Binder variants against a Myxococcota Roadblock/LAMTOR2 domain-containing protein

The target was a Roadblock/LAMTOR2 domain-containing protein from Myxococcota: MALSAAADGSELDVVLIADDYGMLVASSCTDLDLEMLAAITPIVSRGRAKATIKRNGEHRDLSVKSIKVLGETLHIAALGGQPSTRALGVMRSVTAARRILG

The starting minibinder was: SLDRENNTYTYDLEKVQKAIGGLSKEEFAKGLKKIPKGDPASKKFYKDIKRIRKEIIDAIADPSLSVEEIDKKVIRLFGEIFSAIKDFLKQ

The two are predicted to dock like this:
Amino acid sequence: MALSAAADGSELDVVLIADDYGMLVASSCTDLDLEMLAAITPIVSRGRAKATIKRNGEHRDLSVKSIKVLGETLHIAALGGQPSTRALGVMRSVTAARRILG
Amino acid sequence: SLDRENNTYTYDLEKVQKAIGGLSKEEFAKGLKKIPKGDPASKKFYKDIKRIRKEIIDAIADPSLSVEEIDKKVIRLFGEIFSAIKDFLKQ
Repeated sequence: MALSAAADGSELDVVLIADDYGMLVASSCTDLDLEMLAAITPIVSRGRAKATIKRNGEHRDLSVKSIKVLGETLHIAALGGQPSTRALGVMRSVTAARRILG
Repeated sequence: SLDRENNTYTYDLEKVQKAIGGLSKEEFAKGLKKIPKGDPASKKFYKDIKRIRKEIIDAIADPSLSVEEIDKKVIRLFGEIFSAIKDFLKQ
């Protein structure tokens, strides 16, 4: 519910949550290669390089924010949209994750 | 591929999909819900994933590697991640 709202409020392709091992915890949709995106999120979070995802000939920017909830590190990622809209979607998703999971 | 001017790495999901081999998306998703914590097999699995992830990060940041060498190494390392997942799911 909350992840779908964050994606709907912007032109985002998807918002997802992954654990620190790259395993998918939750997502706003199911029609993408979410498991591969989840595996990428800890790499993006811990690395210095920005991330772009190439899929079906299209390029989409990926933004990742890491949080801790109940001693576990989670990575919240948003794909697509404009930079400011994507940042807002990530922050809304962080807020929702902390309320629901923590 | 790496764009060093903008420090941006592009992950090509079609190439990553080819590297992950024989796991279906359904098998991968089911495995995520079964990962126990604390037992020796889970600890080994998590250690392997963390090691491989660090290798990917280091490869992207390695100035001695060409863009082509980085791309090949990153794709191979994703294959290793998914092989580790596959091996863990057999247990």

All structures and binding outcomes described here were computed, and none was measured.

The first mutant, F78->N + I85->T in binder helix 4, greatly reduced predicted binding relative to the start. F78 had rested on target I40 and I43, and I85 on target M23. The mutant could not be placed reliably, perhaps because small polar side chains covered these hydrophobic residues poorly.

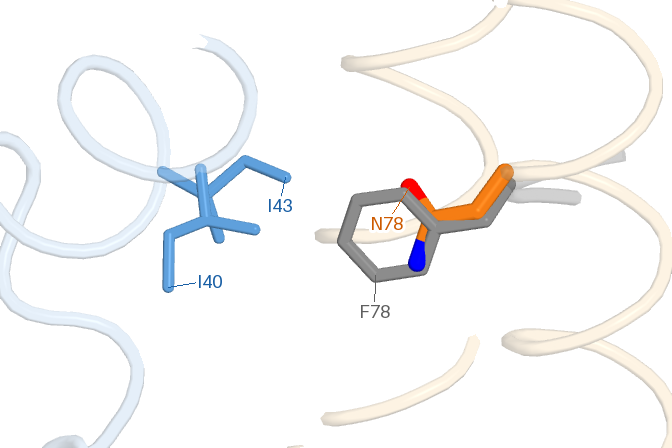
F78->N beside target I40 and I43, with the old side chain gray, the new one orange and target residues blue. Only one of the repeated predictions is pictured each time, with dashes for its possible hydrogen bonds; the text goes by what most predictions agree on, which may be fewer bonds.

With D12->E + R53->K, in binder strand 2 and helix 3, the modelled interaction got much weaker. D12 had formed a salt bridge with target K54, and R53 with target D20. No dependable complex emerged, so the cost could not be assigned to either edit, although both conserved charge.

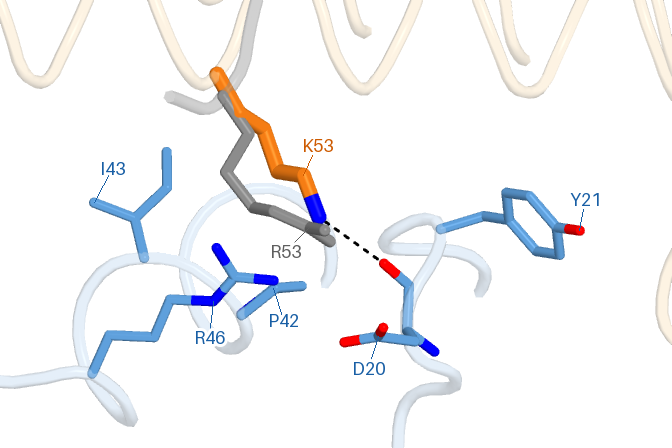
R53->K with target D20, P42, I43 and R46.

R53->Q alone improved predicted binding and became the current lead. Glutamine gave up the salt bridge to target D20 but kept the hydrogen bond to its backbone and the packing on target P42 and I43. It also hydrogen-bonded to target R46, where arginine had put like charges together. Relief of that repulsion probably helped, although binder K50 now bridged to D20 and itself lay near R46.

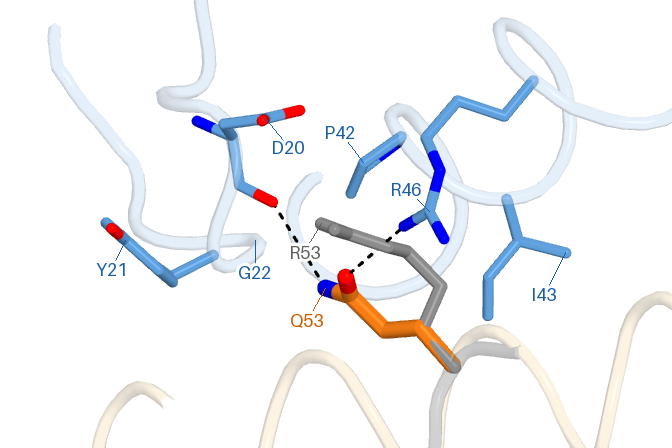
R53->Q among target D20, P42, I43 and R46.

E14->N, in binder helix 1, was predicted to be very harmful. In the current lead, E14 hydrogen-bonded to the backbone of target N56, whereas the shorter asparagine made no lasting contact. The backbone bond from binder Y9 to target T52 also disappeared, suggesting that the neighbouring strand pairing had loosened.

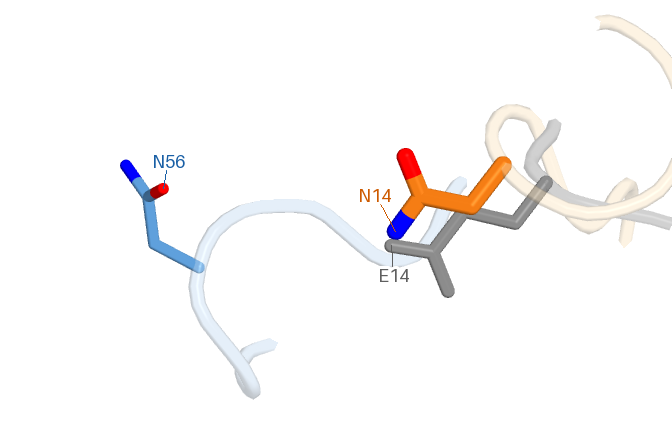
E14->N near target N56.

Y9->R, in binder strand 2, was far inferior by the score. Y9 had made backbone hydrogen bonds with target K50 and T52, and the mutant had no trustworthy placement. Those backbone contacts alone did not explain why the side chain mattered.

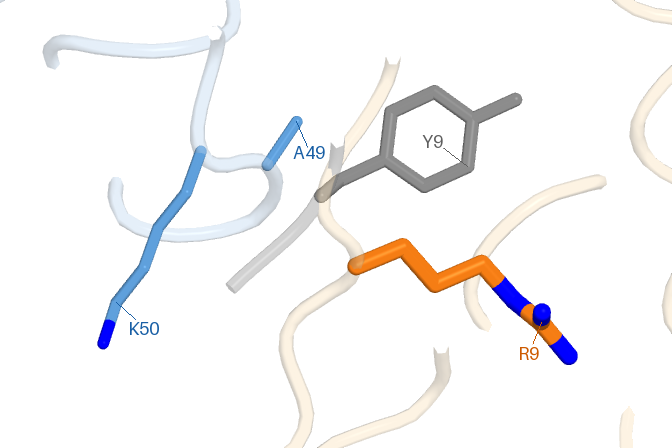
Y9->R beside target A49 and K50.

E14->M + F78->I, in binder helices 1 and 4, left predicted binding essentially unchanged and was not kept. The bond to target N56 vanished, and isoleucine only grazed target I40 where phenylalanine had covered A39, I40 and I43. Losing the N56 bond was therefore unlikely to explain E14->N by itself.

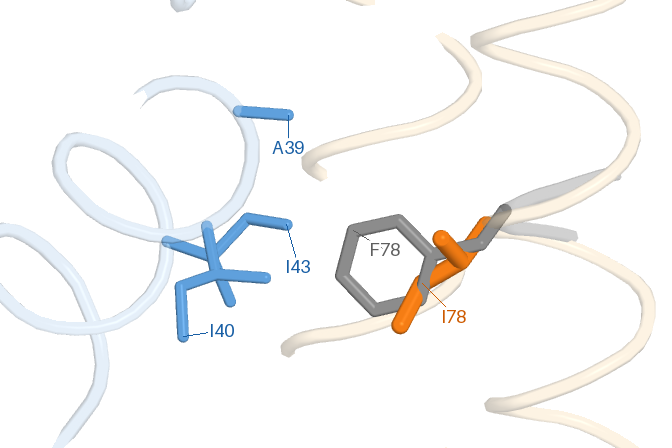
F78->I with target A39, I40 and I43.

Q53->M + I57->Q, both in binder helix 3, weakened the modelled interaction. Methionine lay against target Y21, P42 and I43 but lacked the hydrogen bonds to D20 and R46. Binder I57 had packed against target I43, R46 and G47, while glutamine only brushed the first two. Either loss could have been responsible.

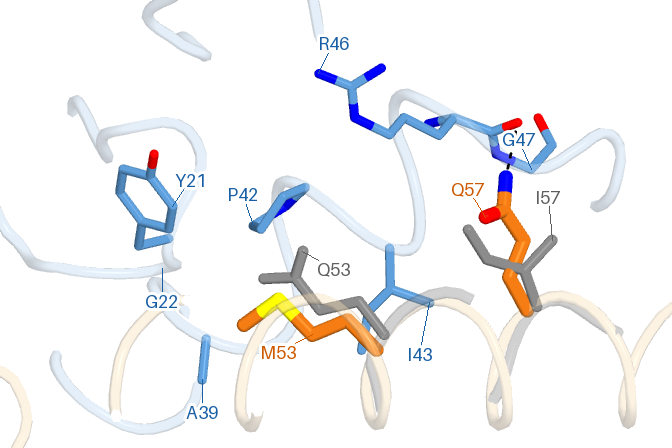
Q53->M + I57->Q with target Y21, P42, I43, R46 and G47.

I20->K + Y46->L, in binder helices 1 and 3, was predicted to be helpful, and both edits joined the current lead. Position 20 still touched target M36, and position 46 still touched target Y21. New packing appeared between binder L13, K25 and Q53 and target L37, E35 and R46, respectively. The gain may have reflected a closer overall fit, with neither edit isolated as its cause.

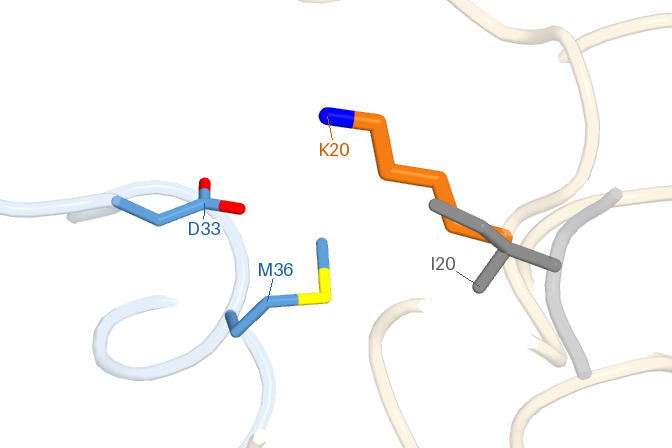
I20->K near target D33 and M36.

G31->A + L32->K, in binder helix 2, strengthened the modelled interaction and was carried forward. Lysine preserved leucine's packing on target M23 and added a salt bridge to target D19, while alanine lightly touched M23. Binder F82 lost contact with target A39. Lysine's hydrocarbon stem and charged tip plausibly suited a hydrophobic patch beside an acid, though alanine may also have steadied the helix.

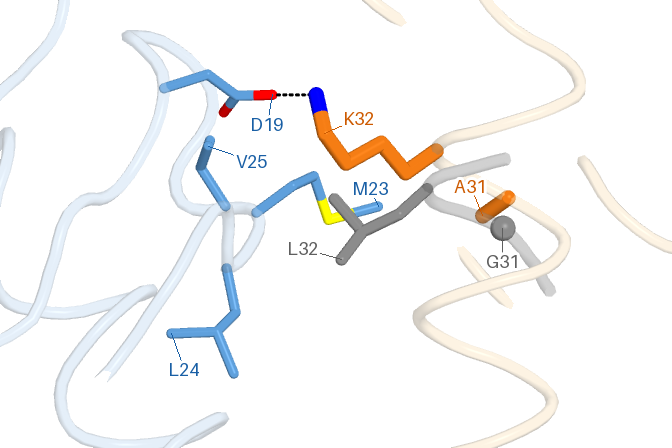
G31->A + L32->K with target D19, M23, L24 and V25.

N6->D + D12->V, in a binder loop and strand 2, sharply reduced predicted binding. Their faint contacts with target K50 and K54 were lost, and binder N7 let go of target R48, A49 and K50. Residues that hardly touched the target thus seemed to influence how the strand sat.

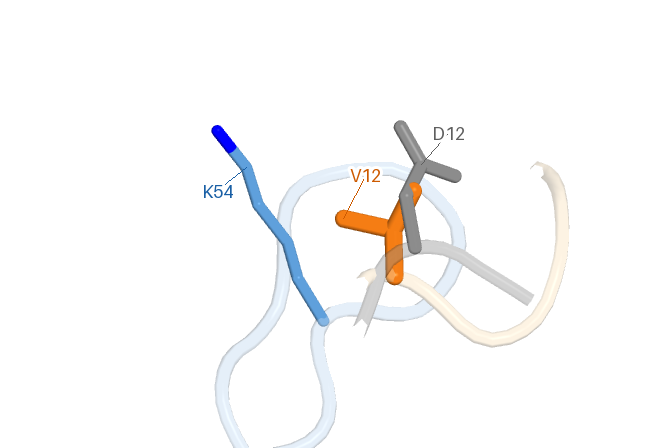
D12->V beside target K54.

N7->L, in binder strand 2, was predicted to be harmless, and the current lead stayed. Leucine replaced a hydrogen bond to the target R48 backbone with packing on that residue. It retained the contact with target A49 and the backbone bond to K50, which may have mattered more.

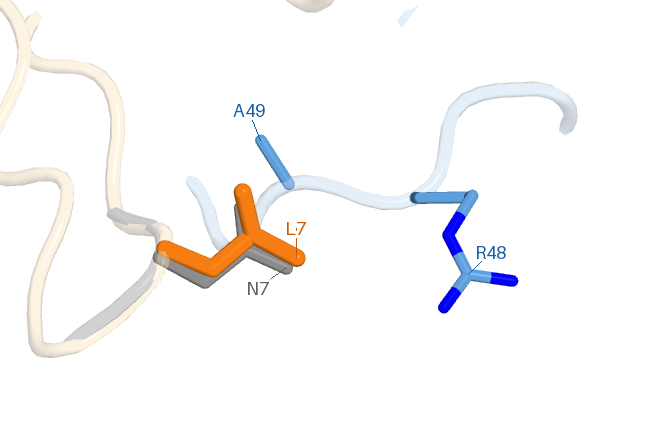
N7->L with target R48 and A49.

Y9->G + L46->M, in binder strand 2 and helix 3, was inferior by the score. Methionine still lay on target Y21, but glycine kept only the backbone bond to target T52, losing that to K50. Binder N7 detached too. Glycine's flexibility probably frayed the strand, and a new salt bridge from binder K20 to target D33 did not compensate.

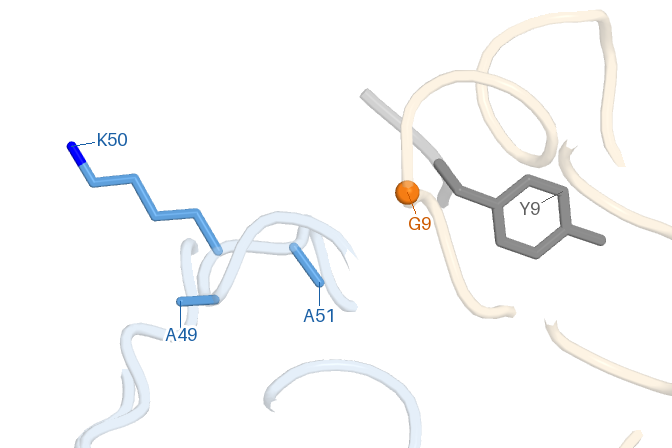
Y9->G beside target A49, K50 and A51.

After I49->L, in binder helix 3, predicted binding was about the same, and the edit was not retained. Leucine made less contact with target Y21, while binder Q53 gained a hydrogen bond to the Y21 backbone, possibly offsetting the loss.

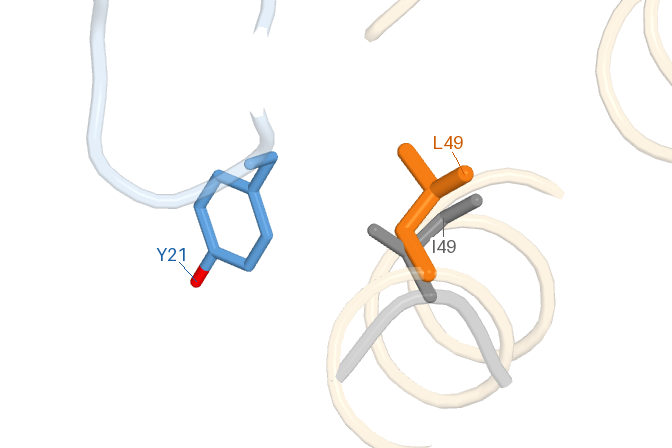
I49->L next to target Y21.

Y11->R + A31->E, in binder strand 2 and helix 2, was predicted to be severely harmful. Y11 had nestled against target I40, V44, A51 and I53, and A31 had skimmed target M23. The binding arrangement became uncertain, plausibly because both edits brought charges to nonpolar surfaces.

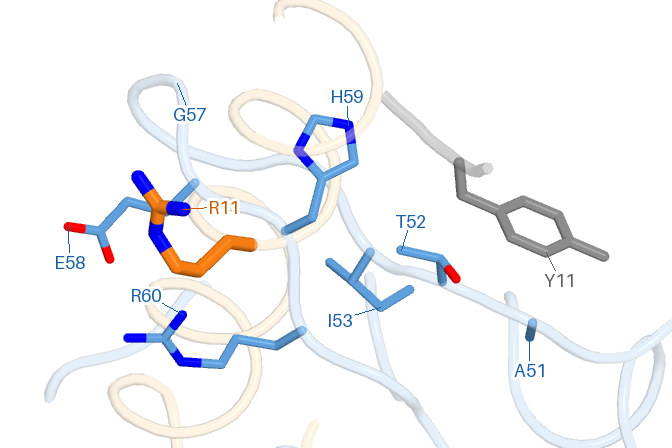
Y11->R laid onto the earlier design's pose, with target A51, T52, I53 and H59.

K20->A + K72->E, in binder helices 1 and 4, left the modelled interaction about as strong and was not adopted. Alanine still reached target M36, and position 72 had no persistent contact before or after. Lysine at binder position 20 therefore appeared dispensable.

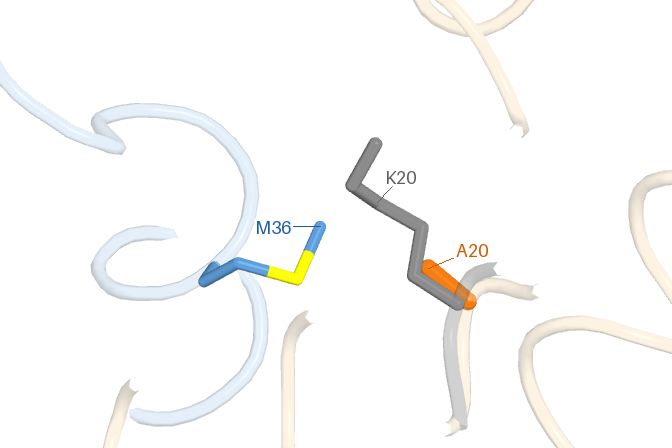
K20->A beside target M36.

Y11->F + I49->E, in binder strand 2 and helix 3, was level with the current lead by the score and did not replace it. Phenylalanine reproduced tyrosine's packing and its backbone bonds to target T52 and K54, suggesting that the hydroxyl was unnecessary. Glutamate made only glancing contact with target Y21, and binder Q53 stopped packing against target R46.

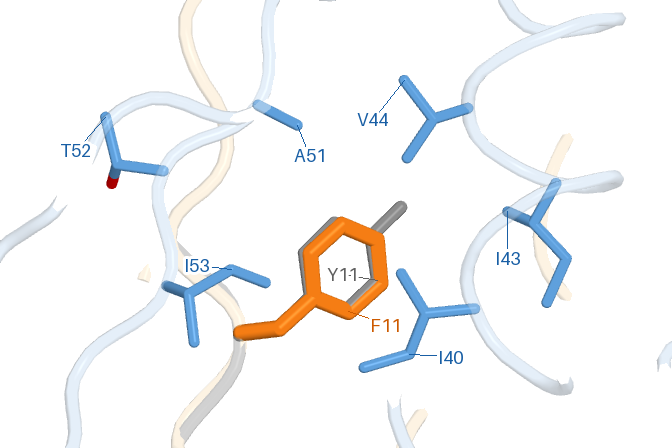
Y11->F among target I40, V44, A51 and I53.

L46->A, in binder helix 3, was predicted to be harmless but was not carried forward. Alanine still contacted target Y21, and binder I35 now met that ring too, perhaps making up for the smaller side chain.

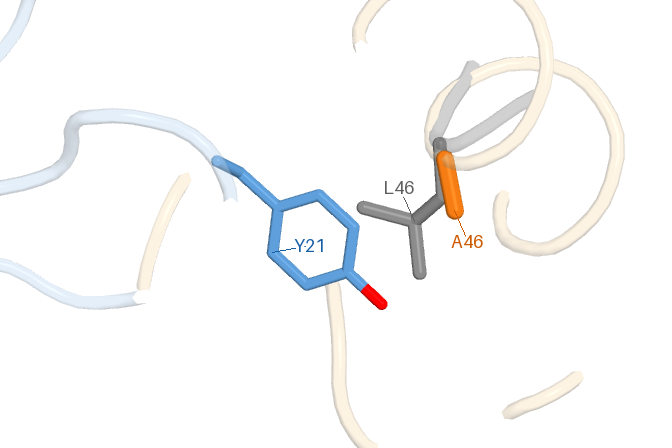
L46->A next to target Y21.

With Y11->G + I56->L, in binder strand 2 and helix 3, the modelled interaction got far weaker. Leucine maintained the packing on target I43. Glycine lost the ring's hydrophobic contacts and both backbone bonds, merely skimming target K50 and T52, and binder N7 came away as well. Removal of the ring was the likelier cause, although it was not tested alone.

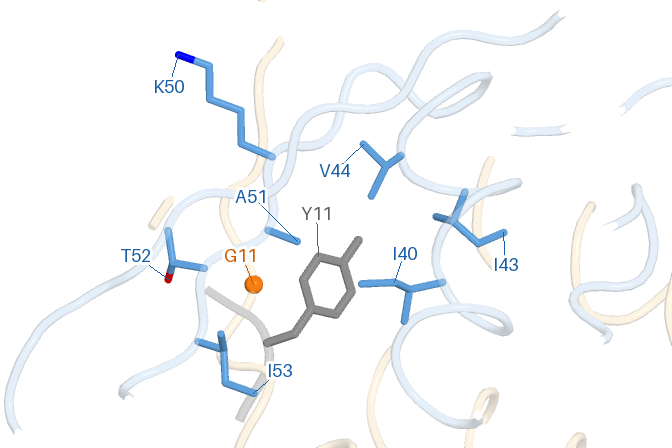
Y11->G with target I40, V44, K50, A51, T52 and I53.

Q53->W + I60->W, both in binder helix 3, greatly reduced predicted binding. Q53 had hydrogen-bonded to target D20 and R46 while fitting against P42 and I43, and I60 had just reached target A49. No reliable pose was obtained, so crowding by the two bulky rings remained only a possible explanation.

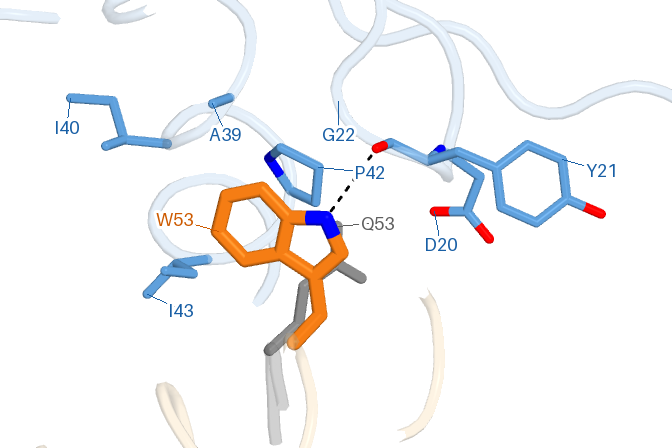
Q53->W among target D20, Y21, P42 and I43.

The best design overall carried I20->K + G31->A + L32->K + Y46->L + R53->Q. It was far superior to the start by the score, and its interface was predicted with confidence.

Its sequence was: SLDRENNTYTYDLEKVQKAKGGLSKEEFAKAKKKIPKGDPASKKFLKDIKRIQKEIIDAIADPSLSVEEIDKKVIRLFGEIFSAIKDFLKQ

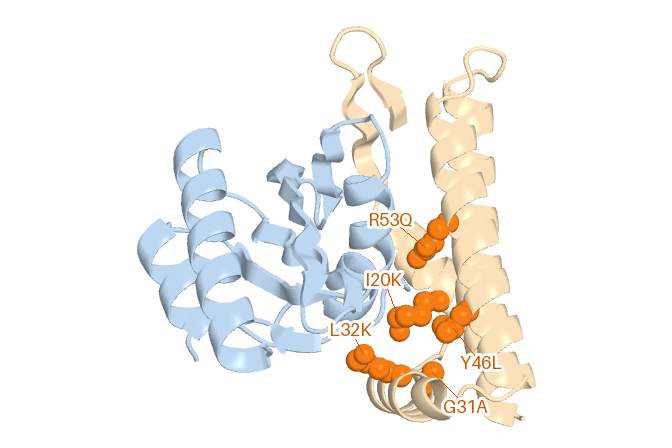
The whole final complex, with the target pale blue, the binder pale orange and side chains that differ from the start as orange spheres.

The predictions favored a binder whose residues 7 to 13 paired through their backbone with target K50, T52 and K54, anchored by tyrosine or phenylalanine at binder position 11 against target I40, V44, A51 and I53. Hydrophobic side chains covered the adjacent target helix, with binder V16, F28 and F82 on M36, and binder I56, I57 and F78 on I43. At binder position 53, neutral, hydrogen-bonding glutamine was preferred to arginine between target D20 and R46. Binder K32, introduced together with A31, spanned target M23 and D19. Binder positions 7, 20, 46 and 49 tolerated other side chains.

The predictions disfavored arginine or glycine at binder positions 9 and 11, asparagine at 14, and replacement of D12. They also disfavored polar residues at 57, 78 and 85, and lysine, methionine or tryptophan at 53. Apart from Y9->R and E14->N, these warnings came from paired edits, so each was less certain individually.